The target was bacteriophage lambda head decoration protein D, from Lysinibacillus.

Target sequence: MPITNYPDYMQPAGKAGQLSSYQEYLADTYAVEAIVPFGAAVQLNAAGTAIKQIATGGAVIGIALAQNIHDWVEKKDDQNYPVGEPAAIVKRGRIFVVAGGDVINGQAVKVDPATQKFTIDGEVAINGAVFKANATANQLVEIEINLP

Starting binder: SKIKILKIIVDKKQKKMNIIEIIIQKNKGKKGGKKEQKKLKKKQKKLKKKQKKPWKKLLKLAKR

Folding the sequences together gives this model.
């Protein structure tokens, strides 16, 4: 029997930056200027040559895609992209992130640079992004993004 | 140009690794999948290794 209700049958992802839908996503490869955790909102540096975590006044270009290859290749569970490695940054699709407070399905997504968590009232908006489920602080929550 | 060719190589290997990661995550915890999981992880490791050299060249060219 095919699964027809994904929220009821999807295994818990267990980490930020894991895709919630495998069929329709777009990710690009970027150089990392400073360590970027999986699931972090990222911006370009001033030169447009590398990425870093979102800061006040920055524009979000995507979300860091979680990858397990670092865990089993290097036997580290650091959940980040180190400086000097290519990072996969999701620009379009549905992805799990850490909520920074109460959020409701359909609300616009913002990020708080102080906590790096995803909220309705953070300083930095993610243009066009929406929460796809209800959640409370520190829970993983699905968002949908469609960035250029 | 050399930068364009290197970007294509890095991006292609990254995209393949991303697809493999999705398959690994989708099949995580399924019974009878341990052999397939090891095969996929080995393929991912090989791709990461092949990506390393062209990636380092790109970083050097980006720094000027």
């Amino acid at each position: 029997m095919p699964i027809t209700n994904y929220p009821d049958y999807m295994q818990p992802a267990g980490k930020a930056g894991q895709l919630s839908s495998y069929q329709e996503y777009l990710a690009d490869t970027y150089a990392v200027e400073a360590i970027v955790p999986f699931g972090a909102a990222v911006q370009l540096n001033a030169a447009g040559t590398a990425i870093k975590q979102i800061a006040t006044g920055g524009a979000v270009i995507g979300i860091a895609l979680a990858q397990n290859i670092h865990d089993w290749v290097e036997k580290k569970d650091d959940q980040n992209y180190p400086v000097g490695e290519p990072a996969a940054i999701v620009k379009r699709g549905r992805i799990f992130v850490v909520a920074g407070g109460d959020v409701i399905n359909g609300q616009a997504v913002k990020v708080d640079p102080a906590t790096q968590k995803f909220t309705i009232d953070g300083e930095v908006a993610i243009n066009g992004a929406v929460f796809k489920a209800n959640a409370t602080a520190n829970q993983l929550v699905e968002i949908e993004i469609n960035l250029p | 140009s050399k930068i364009k060719i290197l970007k294509i190589i890095v991006d292609k290997k990254q995209k393949k690794m991303n697809i493999i990661e999705i398959i690994i995550q989708k099949n995580k915890g399924k019974k009878g999948g341990k052999k397939e999981q090891k095969k996929l992880k080995k393929k991912q490791k090989k791709l990461k290794k092949k990506q390393k050299k062209p990636w380092k060249k790109l970083l050097k060219l980006a720094k000027r």

All structures and binding outcomes described here were computed rather than measured.

## Mutant 1

The starting binder, as the first template, received N18->S + K28->G + W55->Q. In helix 1, N18 had touched target L65 and hydrogen-bonded to Q67, while loop residue K28 had no stable contact. In helix 2, W55 had rested on target A31, E85 and P86 and bonded to the G84 backbone. Predicted affinity fell sharply, and no reliable pose emerged. Losing the aromatic ring may have mattered, but the edits were not separated.

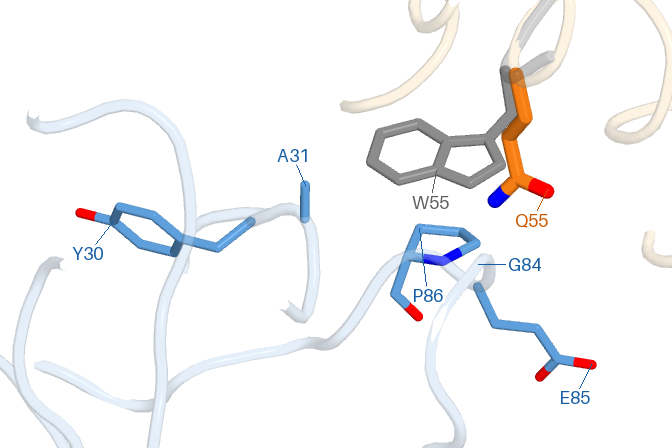
W55->Q, overlaid on the template's pose, with the old side chain gray, the new one orange and target Y30, A31 and G84 to P86 blue. Dashes in these pictures mark polar contacts in a single prediction; a bond that most other predictions lack is treated as absent in the text.

## Mutant 2

Q44->I + W55->F changed two helix 2 residues, the first lying against target I69 and W72, the second against A31 and G84 to P86. The mutant was predicted to bind worse. Both replacements kept their neighbors, but phenylalanine could not hydrogen-bond to G84. The pose shifted, bringing binder E21 and I24 onto target W72 and taking binder N18 off L65.

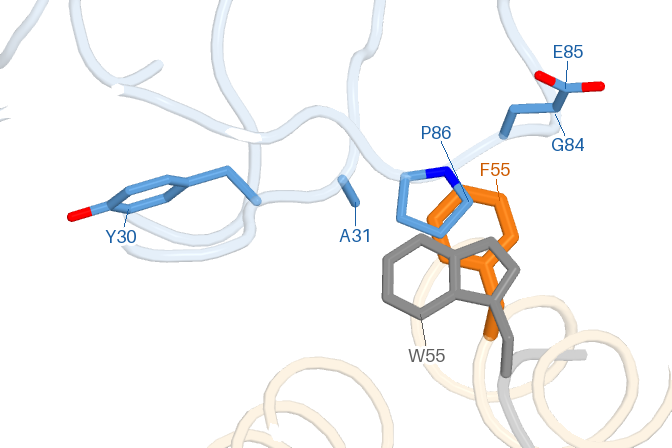
W55->F beside target A31, G84, E85 and P86.

## Mutant 3

In helix 1, D11->E + N18->Y replaced the hydrogen-bond partners of target T29 and Q67, respectively. The pair was predicted to be neutral and was not kept. Binder Y18 reached target L19, Y25, L65 and Q67, while binder E11 bonded to the T29 backbone near the like charge of D28. The pose moved and binder Q14, E21 and I22 lost contacts, perhaps cancelling the added packing.

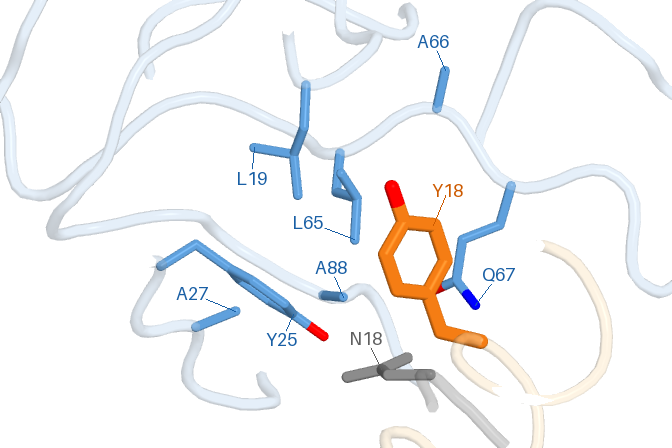
N18->Y among target L19, Y25, L65 and Q67.

## Mutant 4

M17->G + I22->L altered helix 1, where M17 had grazed target I69 and I22 had nestled against L19, Y22 and Y25. The modelled interaction got weaker, and the binder's placement became uncertain. Glycine may have destabilized the helix, or leucine may have fitted the hydrophobic patch less well.

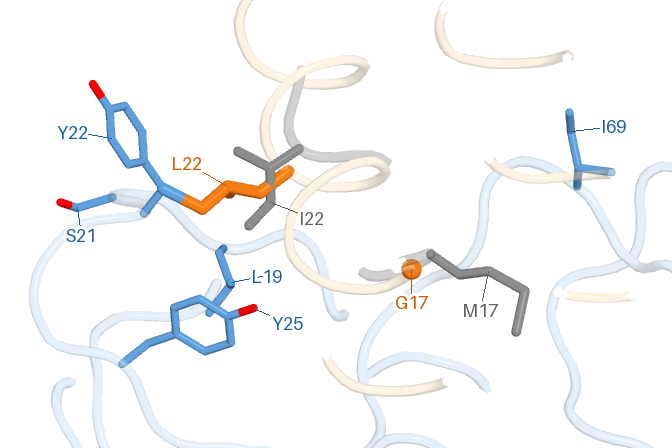
M17->G + I22->L near target L19, Y22, Y25 and I69.

## Mutant 5

Q25->D replaced a helix 1 residue that had touched and hydrogen-bonded to target Q18. This edit was predicted to be strongly deleterious, leaving no dependable pose. Aspartate is shorter, charged and less favorable in helices, any of which could have contributed.

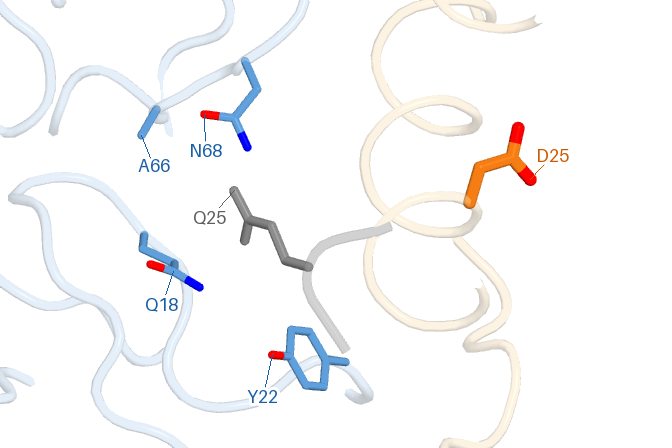
Q25->D overlaid on the template's pose, near target Q18, A66 and N68.

## Mutant 6

Q14->I altered a helix 1 residue lying against target T29 and A88. Predicted affinity fell, and the complex could not be modelled with confidence. A rigid, branched side chain may have suited this strand surface less well than flexible glutamine.

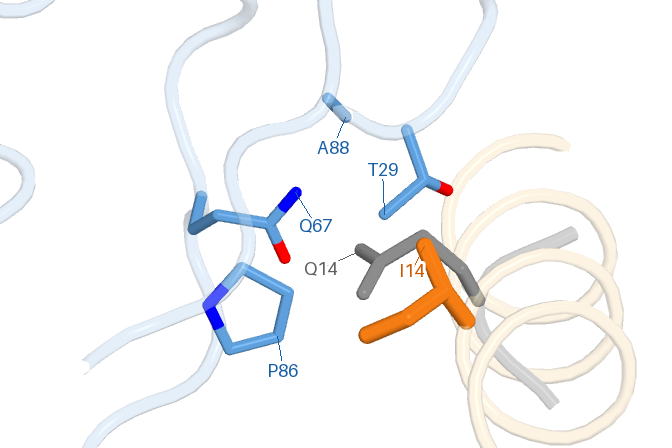
Q14->I near target T29, P86 and A88.

## Mutant 7

The next edits were E21->R + I22->T + K28->E. In helix 1, E21 had touched target Q67 and hydrogen-bonded to N68, and I22 had covered L19, Y22 and Y25; K28 had no regular partner. The mutant was inferior by the score and lacked a trustworthy pose. Charge reversal or lost hydrophobic surface could each have been responsible.

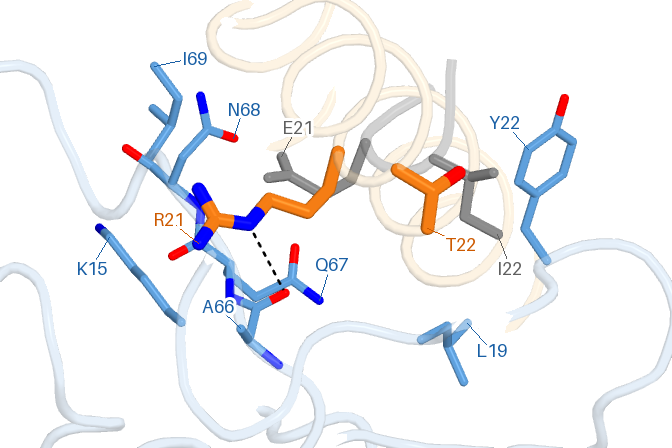
E21->R + I22->T near target L19, Y22, Q67 and N68.

## Mutant 8

K48->D reversed the charge of a helix 2 residue that had touched target I69 and formed a salt bridge with E85. The mutant was predicted to bind worse, with no well-defined pose. Aspartate probably exchanged attraction to E85 for repulsion and offered I69 less packing surface.

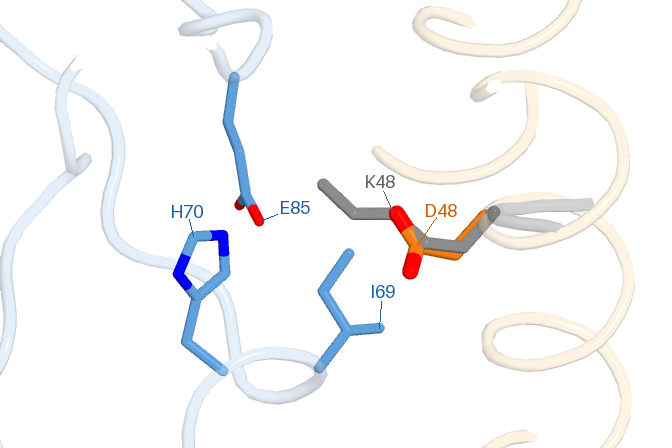
K48->D beside target I69, H70 and E85.

## Mutant 9

E21->S + K45->R + W55->F spanned both helices. E21 had engaged target Q67 and N68, K45 had touched W72 and V73, and W55 had covered A31 and G84 to P86. Predicted affinity rose, and this mutant became the template.

Binder S21 hydrogen-bonded to target Q67 and the N68 backbone, R45 stayed on W72, and F55 retained the tryptophan's packing. Binder I24 also gained contact with target N68, and Q25 bonded to the A66 backbone. The small serine may have let helix 1 settle against this loop, although no edit was isolated. W55->F had also appeared in mutant 2, so its own effect remained unclear.

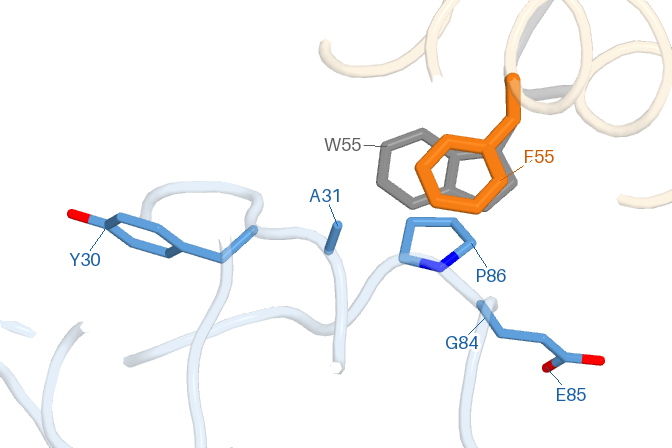
W55->F with target Y30, A31 and G84 to P86.

## Mutant 10

Q25->D was tested on the new template, where Q25 touched target Q18 and hydrogen-bonded to N68 and the A66 backbone. The modelled interaction got weaker. Aspartate kept only the N68 bond, suggesting insufficient reach. Binder S21 lost its packing against target Q67, though Q14 gained contact with A88.

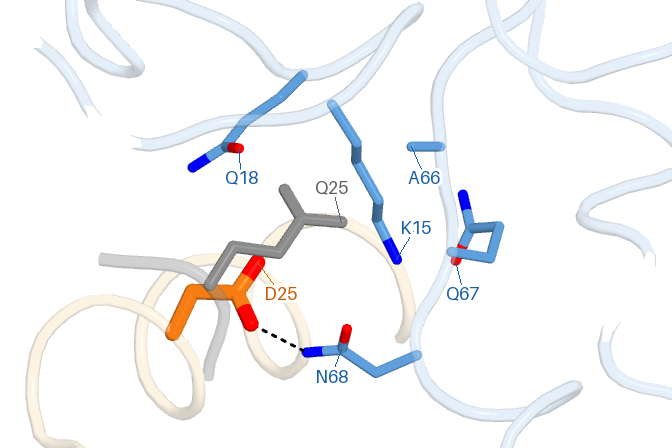
Q25->D among target Q18, A66 and N68.

## Mutant 11

Q25->N + R45->I replaced the binder's link to target Q18, A66 and N68 and one of its contacts with W72. The result was far inferior by the score. In a shifted pose, binder N25 held only N68, I45 touched V73 instead of W72, and S21 and I24 lost packing. Neutral asparagine thus lost the same contacts as aspartate, pointing to length, but the second edit confounded the outcome.

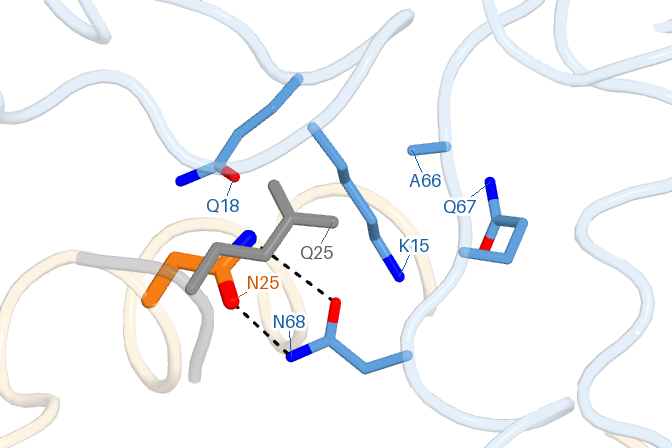
Q25->N near target Q18, A66 and N68.

## Mutant 12

D11->Y + N18->K + R45->H changed the residues contacting target T29, L65 and Q67, and W72, respectively. The mutant was predicted to bind much worse and could not be placed reliably. Disrupted hydrogen bonding along helix 1 was a plausible but unproven cause.

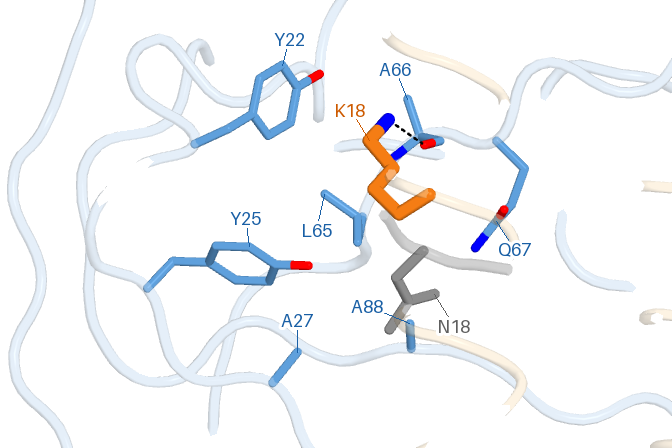
N18->K near target Y25, L65 and Q67.

## Mutant 13

Q25->K put a long, positive side chain where glutamine had met target Q18, A66 and N68. Predicted affinity dropped steeply, and no convincing pose was found. Length alone was apparently not enough: lysine cannot accept hydrogen bonds as an amide can, and it may have been repelled by target K15.

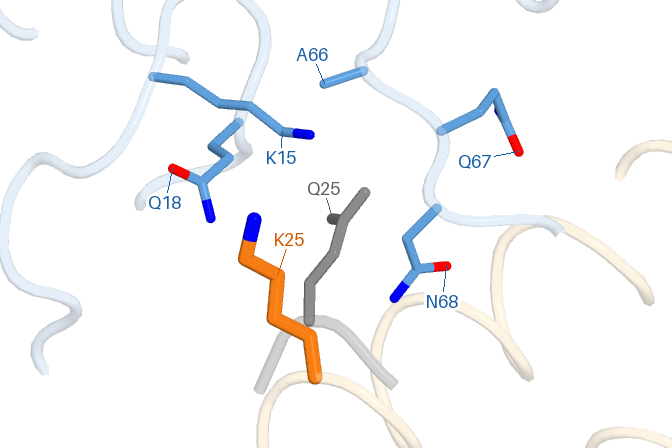
Q25->K near target K15, Q18, A66 and N68.

## Mutant 14

L58->W + L59->H lay late in helix 2, where L58 had no persistent contact and L59 only brushed target A31 and G84. The pair was predicted to be beneficial and was carried into the template. Binder H59 packed against target A31, W58 grazed it, and K7 gained a hydrogen bond to the T29 backbone. The rings may have filled a loosely occupied edge, though their individual contributions were unknown.

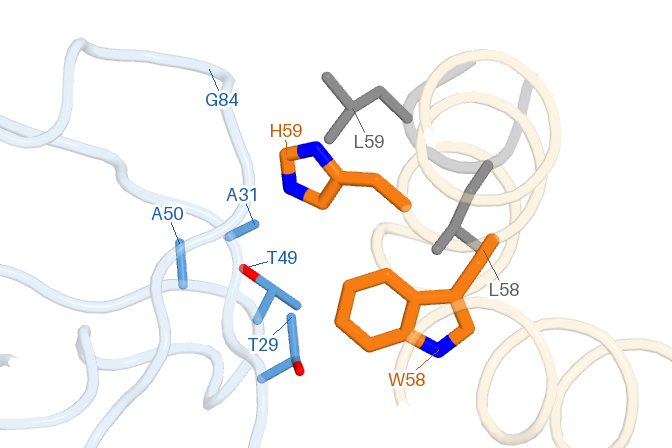
L58->W + L59->H near target T29, A31, T49 and G84.

## Mutant 15

Q25->D was applied to this template, in which Q25 made only slight contact with target Q18. The mutant was inferior by the score. Binder D25 bonded to target N68, while Q14 lost contact with T29. These contacts did not readily explain the result, so aspartate's charge or poor helix propensity may have mattered alongside its length.

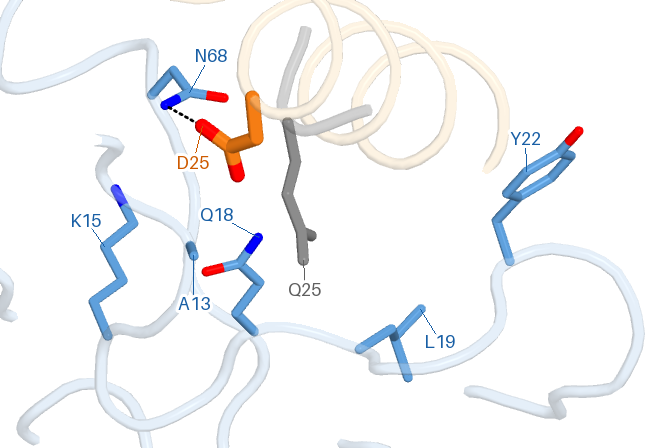
Q25->D beside target K15, Q18 and N68.

## Mutant 16

D11->A removed the helix 1 carboxylate that had hydrogen-bonded to target T29. The edit was predicted to be deleterious. Alanine scarcely reached T29, and binder K7 and H59 lost contacts with T29 and A31. New packing by binder V10 on target P86 and W58 on Y30 did not compensate, suggesting that the aspartate helped position the binder.

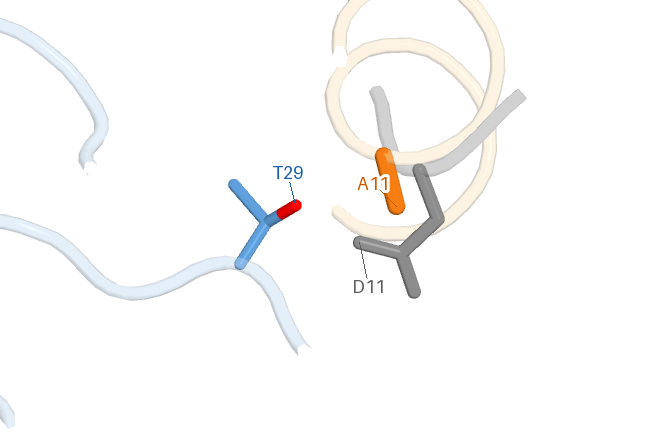
D11->A opposite target T29.

## Mutant 17

A62->L enlarged a residue near the end of helix 2 that had just grazed target T49. The modelled interaction got stronger, and the mutant became the template. Leucine packed against T49, probably by filling space that alanine had left open. Binder K63 also reached T49, H59 bonded to its backbone, and K7 formed a salt bridge with target D28.

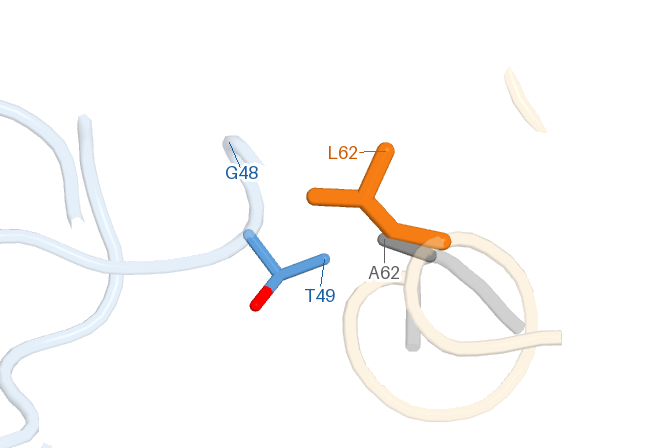
A62->L beside target G48 and T49.

## Mutant 18

K7->M + N18->I + F55->S affected three interface sites. K7 had engaged target D28 and T29, N18 had met L65 and Q67, and F55 had covered A31 and G84 to P86. The mutant was predicted to bind far worse, without a credible pose. The edits together removed a charge, a hydrogen-bonding amide and an aromatic ring, so no single loss could be blamed.

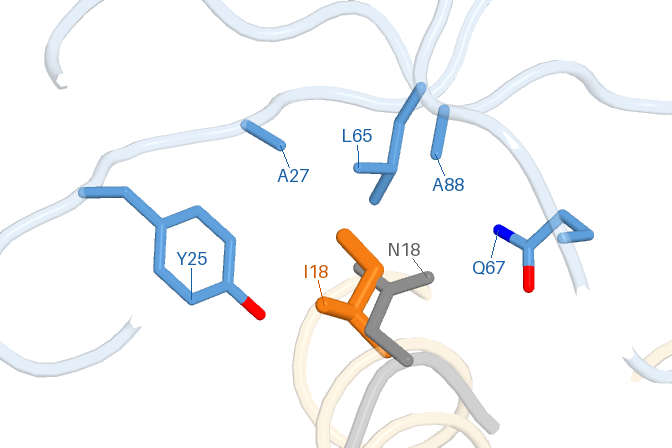
N18->I near target Y25, L65 and Q67.

## Mutant 19

K15->R + K26->M altered helix 1, where K15 had no stable partner and K26 touched and hydrogen-bonded to target Y22. Predicted affinity was essentially unchanged, and the template stood. Binder R15 remained unengaged and M26 kept the packing on Y22, while K7 lost its packing on T29. The hydrogen bond to Y22 therefore appeared dispensable.

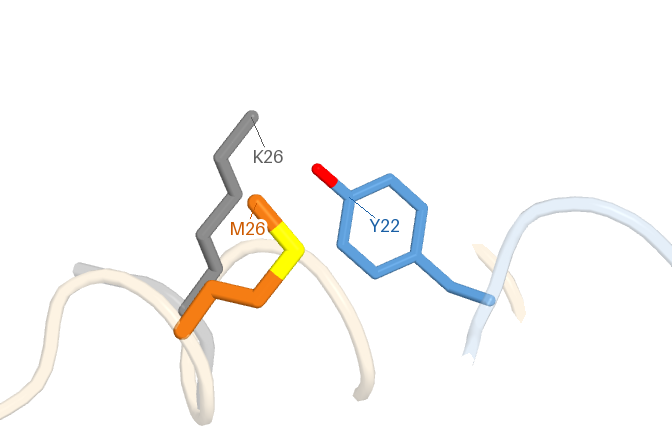
K26->M against target Y22.

## The final design

Mutant 17 was the best overall, carrying E21->S + K45->R + W55->F + L58->W + L59->H + A62->L. It was predicted to bind far better than the starting binder, with a confidently modelled interface.

Final binder: SKIKILKIIVDKKQKKMNIISIIIQKNKGKKGGKKEQKKLKKKQRKLKKKQKKPFKKWHKLLKR

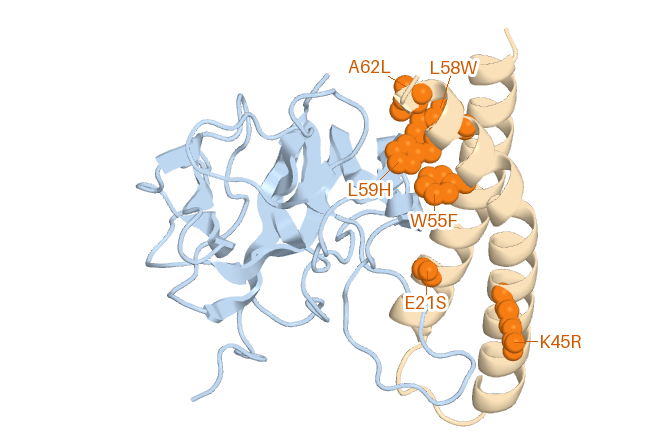
The final complex, with the target pale blue, the binder pale orange and side chains that differ from the start as orange spheres.

Along helix 1, the predictions favored mainly polar side chains: D11 at target T29, Q14 at A88, S21 at Q67 and N68, and Q25 at Q18 and A66. The best support came from binder positions 11, 14 and 25, where single replacements lowered predicted affinity. Binder K7 at target D28, N18 at Q67 and hydrophobic I22 on L19, Y22 and Y25 also carried the modelled interface, though none was tested alone.

Along helix 2, the predictions favored positive K48 opposite target E85 and the larger, hydrophobic L62 against T49. The best design also placed long side chains at binder positions 41, 44 and 45 against target W72, an aromatic ring at 55 over G84 to P86, and H59 on A31. The edits to avoid were alanine at binder position 11, isoleucine at 14, aspartate or lysine at 25 and aspartate at 48, and, on the weaker evidence of combined edits, serine or glutamine at 55.